Client: The target is a DUF3298 domain-containing protein.

Target sequence: MSEKVYDVDLPSPKFGMFDPVFYDGMRTEIANNNFYYAYDESGVMCPWYYIPIFMDGFISIQLVPETDLKGVSND

Starting nanobody: DVQLVESGGGLVQAGGSLRLSCAASGFTFSDYVMYWGRQAPGKGREWVSGITFSGFVSAYASSVKGRFTISRDNAKNTLYLQMNNLKPEDTALYYCARISPTGRTPAYWGQGTQVTVSS

In silico complex, binder last:
């Protein structure tokens, strides 16, 4: 079987690996991982990315929807 | 084999400076968040400073902020910690560590380098 069950209307990912981004006002970078398509909490199909989050006393790698990320100005 | 080899420790007077290095091999260094931890005698491990893949973001424990600077050179597979204005409470075995890209596996640690700050 060669049928692809891809949604051809899937949004193109806005971010690539190591792109600087903001998550909840915090600066971080996109990890070098494949992104995944899934619905966010509002039911929007979007890419999801791994990002490092520095917390008090440790670092956590979180998987977050693109809809929670903002790009960093390229200036 | 994955290796993390720390160096640059030593004995220094309070107020002095040291620069630690961590040489990485056996993995794609730039894919990993890297960090420094330390363990003082009779205490548990303490997170000190961390740095993202390309170095865009760095973070510090409150006890070292403003005195320590983390950096990385991905072309040389090396992590650094510049330690200024050292205090006796900074005395510890300092480790570098990597965090898997998904955060689902335990951190991999080096053997550590001893830093001793005399008053």
């Amino acid at each position: 079987m060669s049928e692809k069950v891809y949604d051809v209307d899937l949004p193109s990912p806005k971010f690539g690996m190591f792109d600087p981004v903001f998550y909840d006002g915090m600066r971080t970078e996109i990890a070098n991982n494949n992104f995944y398509y899934a619905y966010d909490e509002s039911g929007v199909m979007c890419p999801w990315y791994y990002i490092p989050i520095f917390m008090d006393g440790f670092i956590s790698i979180q998987l977050v929807p693109e809809t929670d990320l903002k790009g960093v100005s390229n200036d | 084999d994955v290796q993390l080899v720390e160096s640059g420790g030593g004995l220094v007077q309070a107020g002095g400076s040291l620069r630690l290095s961590c040489a990485a091999s056996g993995f794609t260094f730039s894919d990993y968040v890297m960090y420094w931890g330390r363990q003082a005698p009779g205490k548990g491990r303490e997170w000190v400073s961390g740095i993202t893949f390309s170095g865009f973001v760095s973070a510090y424990a409150s006890s070292v902020k403003g005195r320590f600077t983390i950096s990385r050179d991905n072309a040389k597979n090396t992590l650094y910690l510049q330690m200024n204005n050292l205090k006796p409470e900074d005395t510890a075995l300092y480790y570098c560590a990597r965090i898997s890209p998904t955060g689902r596996t335990p951190a991999y640690w080096g053997q550590g380098t001893q830093v001793t700050v005399s008053s």

Consultant: Every structure here, and every gain, loss or lack of change in binding, is computed rather than measured.

Client: Should V33I/T52M go into the affinity-maturation round?

Consultant: No; it is predicted to undermine binding badly. In the binder, CDR1 Val33 rests on target Pro52 and Ile59, while CDR2 Thr52 hydrogen-bonds to target Glu29 and touches target Phe54. Both substitutions add bulk, and methionine gives up the hydroxyl, but the variant has no reliable placement to show which matters. The starting design remains the template, the best design so far.

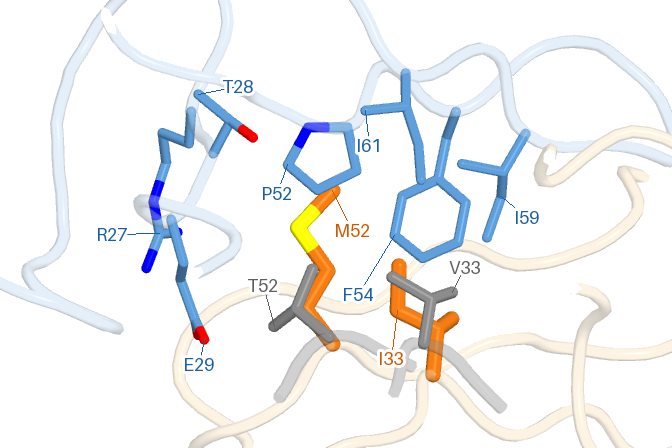
V33I/T52M near target Glu29, Pro52, Phe54 and Ile59, with old side chains gray, new ones orange and target residues blue. The close-ups each come from a single predicted structure, whose polar contacts are dashed; a bond that most other predictions lack is treated as absent in the text.

Client: Would F56R/T102S strengthen the binder's grip?

Consultant: No, the predicted grip weakens. The binder's CDR2 Phe56 lies against target Pro20, Arg27, Glu29 and Val72, and its CDR3 Thr102 meets target Tyr50. The new arrangement is uncertain, but trading a ring for a positive charge beside target Arg27 may be unfavorable.

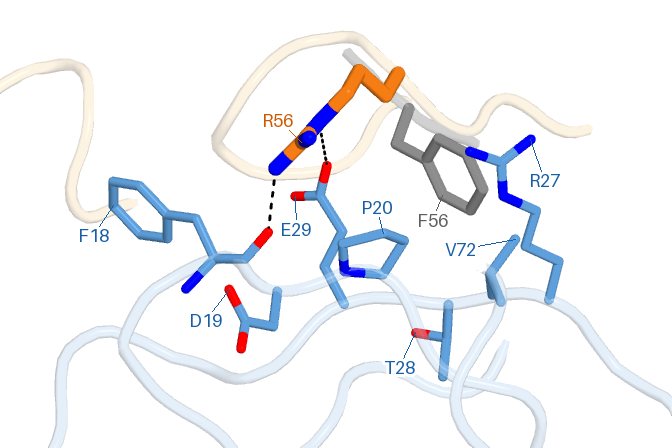
F56R among target Pro20, Arg27, Glu29 and Val72.

Client: Does S54R/G103E weaken binding?

Consultant: Yes, it is expected to. Binder Ser54 hydrogen-bonds to target Glu29 through both backbone and side chain, while binder Gly103 only grazes target Ile61. Arginine could in principle pair with that glutamate, but no dependable complex emerges. Long charged side chains may fit poorly where such small residues sit.

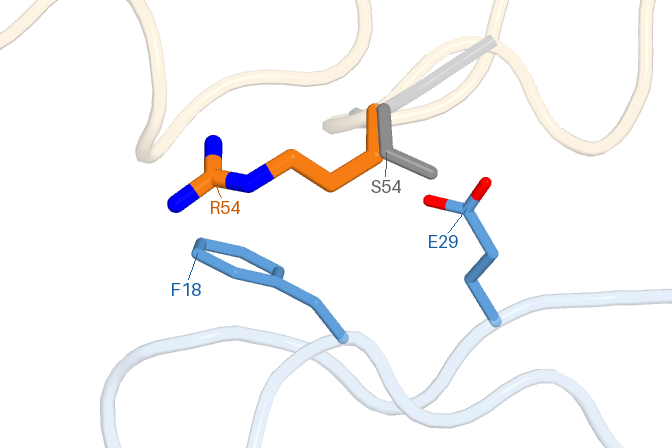
S54R beside target Phe18 and Glu29.

Client: Would Y35T/F53I hurt how this binder sticks?

Consultant: Yes, it's predicted to hurt a great deal. Binder Phe53 spreads across target Phe18, Glu29, Ile30, Ala31 and Pro52, and binder Tyr35 leans on target Ile59. The variant cannot be placed with confidence; two short branched side chains probably cover much less surface than the rings.

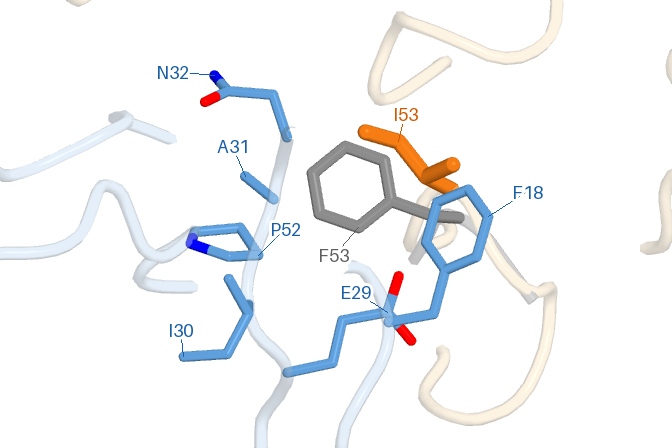
F53I among target Phe18, Ile30, Ala31 and Pro52.

Client: Relative to the template, would F53S/T102K raise or lower binding?

Consultant: Lower it sharply, by prediction, leaving no clear binding mode. Serine at binder position 53 would leave a largely nonpolar patch uncovered. Lysine in place of binder Thr102, next to target Tyr50, may add to the loss.

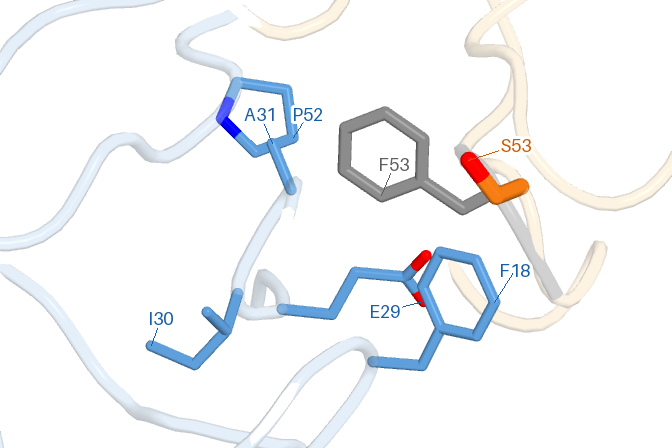
F53S with target Phe18, Glu29 and Pro52.

Client: Should V57I/T102S be taken forward?

Consultant: No; modelled binding falls. Binder Val57 sits against the target's strand residues Arg27, Thr28 and Phe54, where isoleucine may be too large. Serine also removes a methyl group from binder Thr102, near target Tyr50. With the geometry unresolved, either could be responsible.

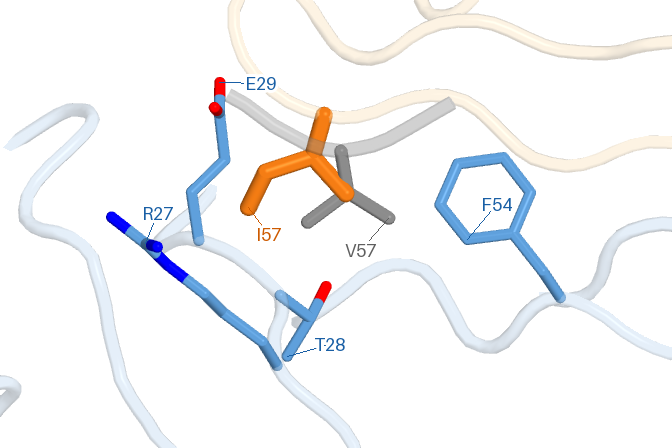
V57I against target Arg27, Thr28 and Phe54.

Client: Would S54V/V57S tighten the hold on the target?

Consultant: Yes, predicted binding strengthens, and this becomes the template. Binder Val54 gives up serine's side-chain hydrogen bond but keeps the backbone one to target Glu29, and nestles against that residue and target Phe18. Binder Ser57 trades some packing for a hydrogen bond to the backbone of target Arg27.

The binder's Gly55 backbone also gains a bond to target Glu29, while its Pro101 loses one to target Asn33. Together, the substitutions seem to seat CDR2 better along the target strand.

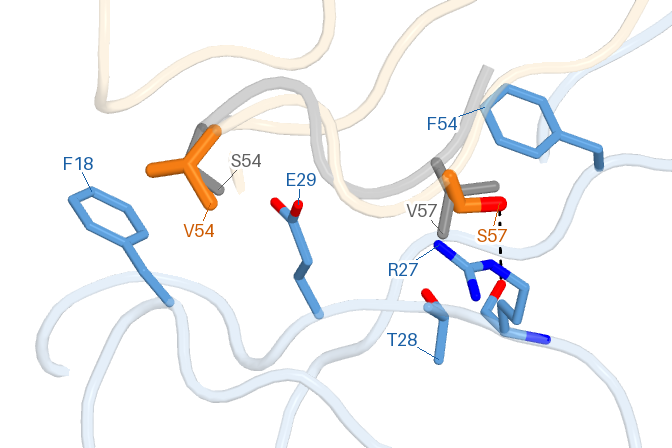
S54V/V57S alongside target Phe18, Arg27, Thr28 and Glu29.

Client: Does V33F/F56Y weaken binding?

Consultant: Yes, the computed loss is large, and no trustworthy placement remains. Phenylalanine may crowd the spot where binder Val33 meets target Pro52 and Ile59. Tyrosine keeps the ring of binder Phe56 but adds a hydroxyl that might lack a partner near target Pro20 and Val72.

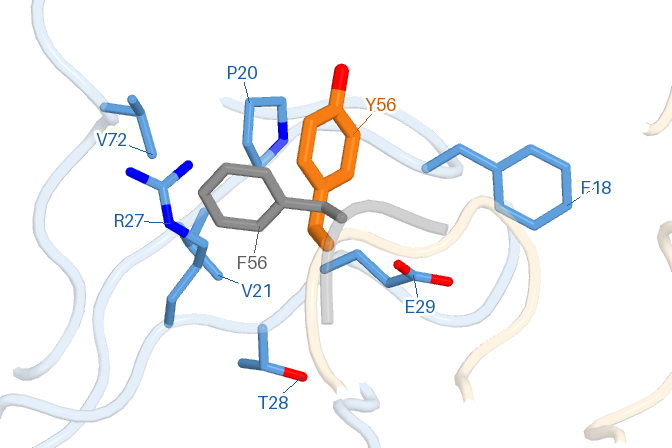
F56Y near target Pro20, Val21, Arg27 and Val72.

Client: Would V54L/S57N hurt?

Consultant: Yes, severely, according to the prediction. Binder Val54 and Ser57 lie close against target Glu29 and Arg27, respectively. Each replacement keeps the general chemistry but is larger, which suggests a tight fit here, though the variant's structure is too uncertain to confirm it.

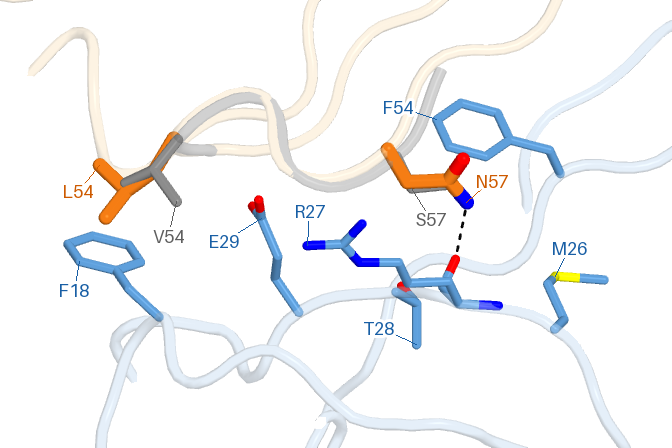
V54L/S57N beside target Phe18, Arg27 and Glu29.

Client: Would V54S/T102S be expected to raise or lower binding?

Consultant: Lower it, in the model. Binder Ser54 recovers its side-chain hydrogen bond to target Glu29, but valine's contact with target Phe18 goes, as does the backbone bond from binder Gly55. Binder Ser102 leaves target Tyr50 and merely brushes target Ile61. Packing may be worth more than the recovered bond, although this step cannot separate the two sites.

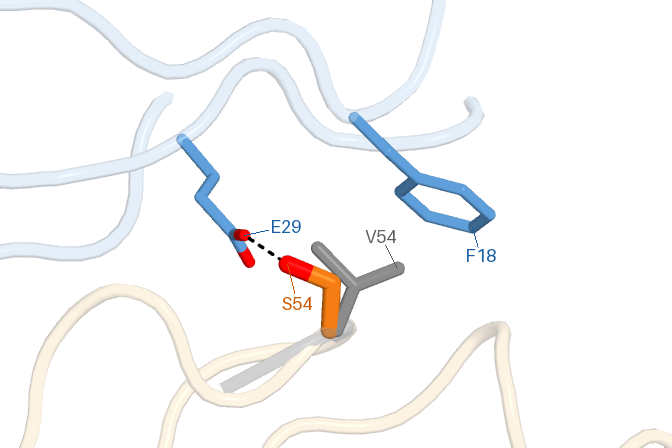
V54S next to target Phe18 and Glu29.

Client: Does I51E/I99P belong in the maturation round?

Consultant: No; it is predicted to reduce binding, and the binder docks differently. Its CDR3 Ile99 lies on target Ile59 and Ile61, whereas Pro99 meets target Tyr36. Binder position 51 goes from skimming target Phe54 to skimming Leu63. Proline may reshape the loop, and glutamate may disturb a position that usually faces the nanobody's core.

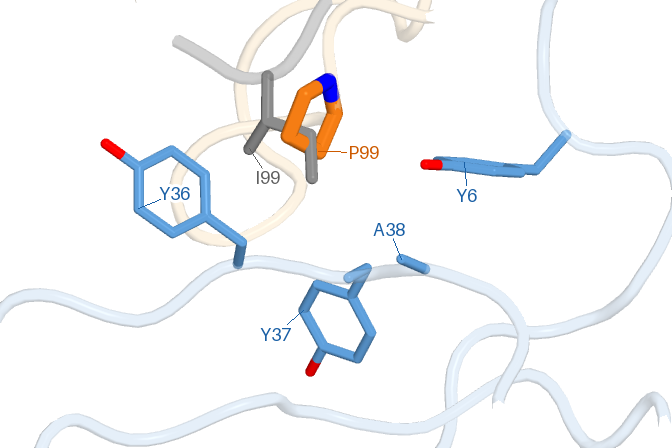
I99P near target Tyr36, Tyr37 and Ala38, with the old binder laid onto the new pose.

Client: Would F56R/I99F strengthen the grip?

Consultant: No, the modelled grip is far weaker, with no settled orientation. Arginine again removes the binder's Phe56 ring from beside target Pro20 and Arg27. Phenylalanine keeps binder position 99 nonpolar, but its shape may not suit target Ile59 and Ile61.

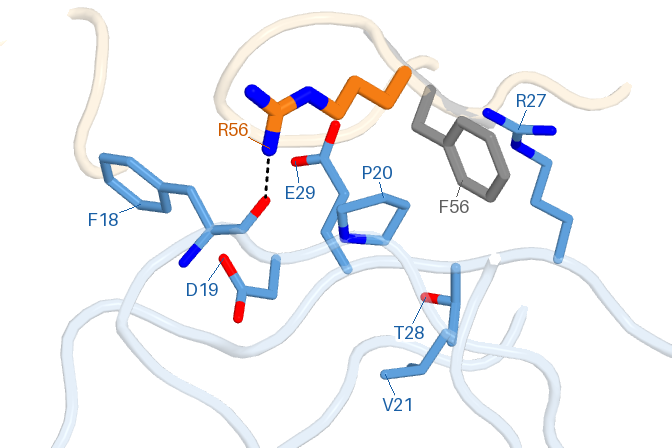
F56R near target Asp19, Pro20, Arg27 and Glu29.

Client: Does F53L/G103L weaken binding?

Consultant: Yes, a steep drop is predicted. Leucine is hydrophobic, yet may not match the reach of binder Phe53 across target Phe18, Ala31 and Pro52. Replacing binder Gly103, near target Ile61, could also restrict CDR3. There is no reliable complex to decide between these explanations.

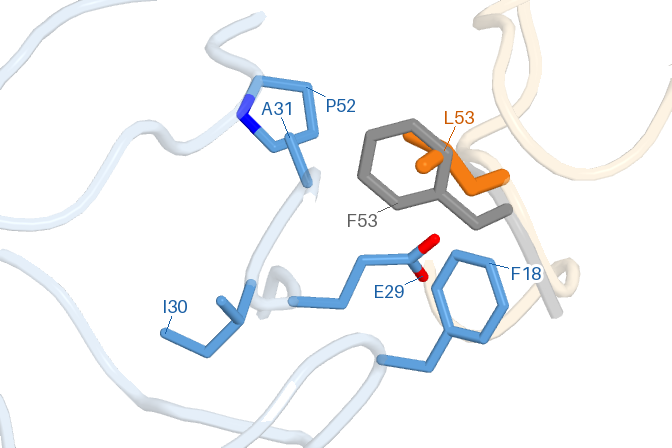
F53L among target Phe18, Ala31 and Pro52.

Client: Would T52M/S100D hurt how the binder sticks?

Consultant: No, it's actually predicted to help, and both substitutions join the template. Binder Met52 loses threonine's hydrogen bond to target Glu29 but reaches target Thr28 and Ile53 as well as Glu29, Pro52 and Phe54. Binder Val33 and Tyr35 now touch target Phe54, giving up packing against target Pro52 and Ile59, respectively. Binder Tyr35 also gains a hydrogen bond to the target's Ile59 backbone, while binder Asp31 loses its bond to target Asn32.

Binder Ser100 hardly reaches target Ile61, and Asp100 has no consistent partner, so better packing around target Phe54 is a plausible explanation. The first step's loss may therefore reflect V33I or the different template.

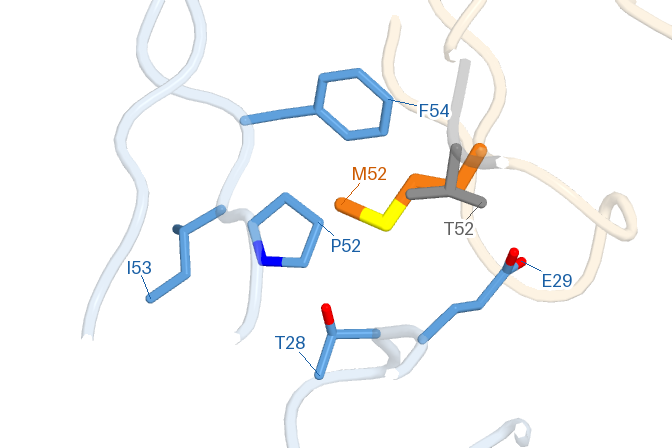
T52M against target Thr28, Glu29, Pro52, Ile53 and Phe54.

Client: Against this template, would F56N/S57V raise or lower binding?

Consultant: Lower it greatly, by prediction, with no convincing placement. Asparagine probably cannot replace binder Phe56 against target Pro20, Phe22 and Val72. Valine, though present in the starting design, lacks the hydroxyl that links binder Ser57 to the target's Arg27 backbone.

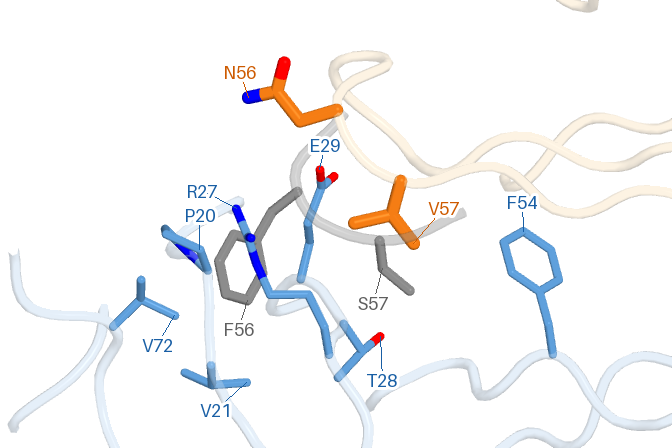
F56N/S57V near target Pro20, Arg27, Phe54 and Val72.

Client: Should M52T/T102S go into the maturation round?

Consultant: No; computed binding declines. Binder Thr52 and Asp31 regain their hydrogen bonds to target Glu29 and Asn32, but binder Val33 and Tyr35 leave target Phe54, and the bond to the target's Ile59 backbone disappears. Binder position 102 exchanges packing against target Ile61 for glancing contact with Asn33 and Tyr50. Either substitution could account for the decline.

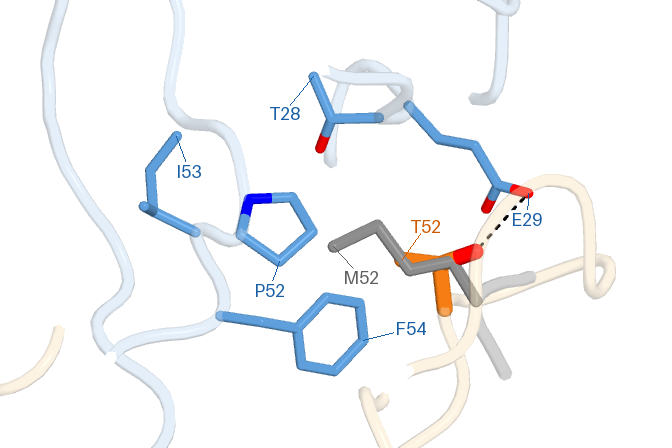
M52T beside target Glu29, Pro52 and Phe54.

Client: Would D31N/F53W strengthen the hold?

Consultant: Yes, binding is predicted to strengthen, making this the template. Binder Trp53 keeps phenylalanine's contacts with target Phe18, Ala31 and Pro52 and the backbone bond to Glu29, and adds packing against that glutamate. Binder Asn31 has less contact with target Phe18 than aspartate does. Binder Ser57 picks up target Thr28, and binder Pro101 shifts from target Pro52 to Ile61. The larger ring plausibly fills the patch better, though removing the charge at position 31 may contribute.

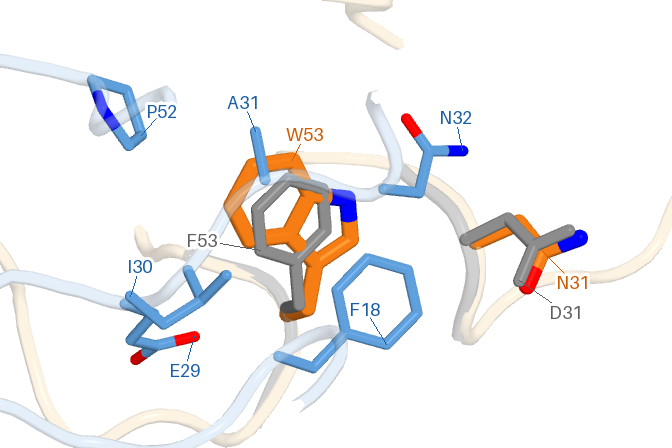
D31N/F53W with target Phe18, Glu29, Ala31 and Pro52.

Client: Does W53V/F56I weaken binding?

Consultant: Yes, drastically in the model, which yields no dependable complex. Binder Trp53 and Phe56 cover neighboring patches around target Phe18 and Pro20. Smaller branched side chains probably leave both underfilled, despite being hydrophobic.

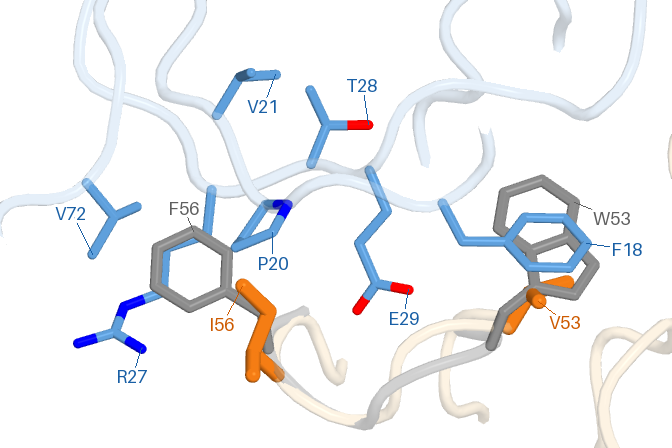
W53V/F56I near target Phe18, Pro20 and Glu29, with the variant laid onto the earlier design's pose.

Client: Would N31E/M52T hurt binding?

Consultant: No, little effect is predicted, and the template stays. Binder Glu31 rests on target Phe18, which asparagine only grazes. Binder Thr52 regains the hydrogen bond to target Glu29 but loses target Thr28 and Pro52, while binder Ser57 loses its Thr28 contact and its backbone bond to Glu29. The changes may offset each other, or methionine may matter less beside binder Trp53.

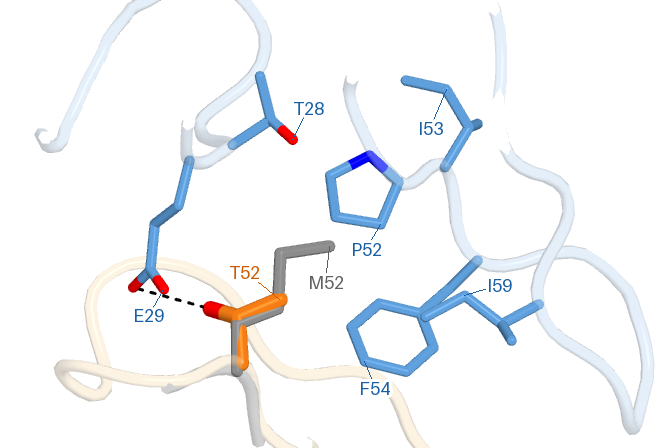
M52T near target Thr28, Glu29, Pro52 and Phe54.

Client: Which design is best overall?

Consultant: The one carrying S54V/V57S, T52M/S100D and D31N/F53W. It is predicted to bind far better than the start, with a confidently modelled interface.

Its sequence: DVQLVESGGGLVQAGGSLRLSCAASGFTFSNYVMYWGRQAPGKGREWVSGIMWVGFSSAYASSVKGRFTISRDNAKNTLYLQMNNLKPEDTALYYCARIDPTGRTPAYWGQGTQVTVSS

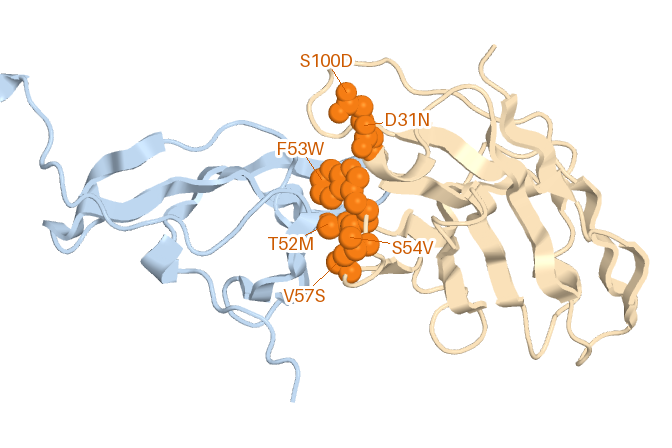
The whole final complex, with the target pale blue, the binder pale orange and side chains that differ from the start as orange spheres.

Client: What does this target want from a binder?

Consultant: The predictions favor a CDR2 that lies along the target's Arg27 to Glu29 strand, held by backbone hydrogen bonds from binder positions 53 to 57. On the binder, they favor aromatic anchors at Trp53 and Phe56, a compact nonpolar Val54, and a small Ser57 whose hydroxyl reaches the target backbone. Binder Met52 offers broad packing around target Pro52 and Phe54, though threonine does about as well when paired with binder Glu31. In support, binder Val33, Tyr35 and Pro101 cover the nonpolar surface of target Phe54, Ile59 and Ile61.

They disfavor binder variants that lose the ring at 53 or 56, enlarge Val33, go beyond valine's size at 54 or 57, or replace Ile99, Thr102 or Gly103. Because the substitutions come in pairs, each of these preferences is an inference. Overall, the predictions favor filling the nonpolar patches while preserving the backbone hydrogen bonds, even at the cost of side-chain bonds to target Glu29.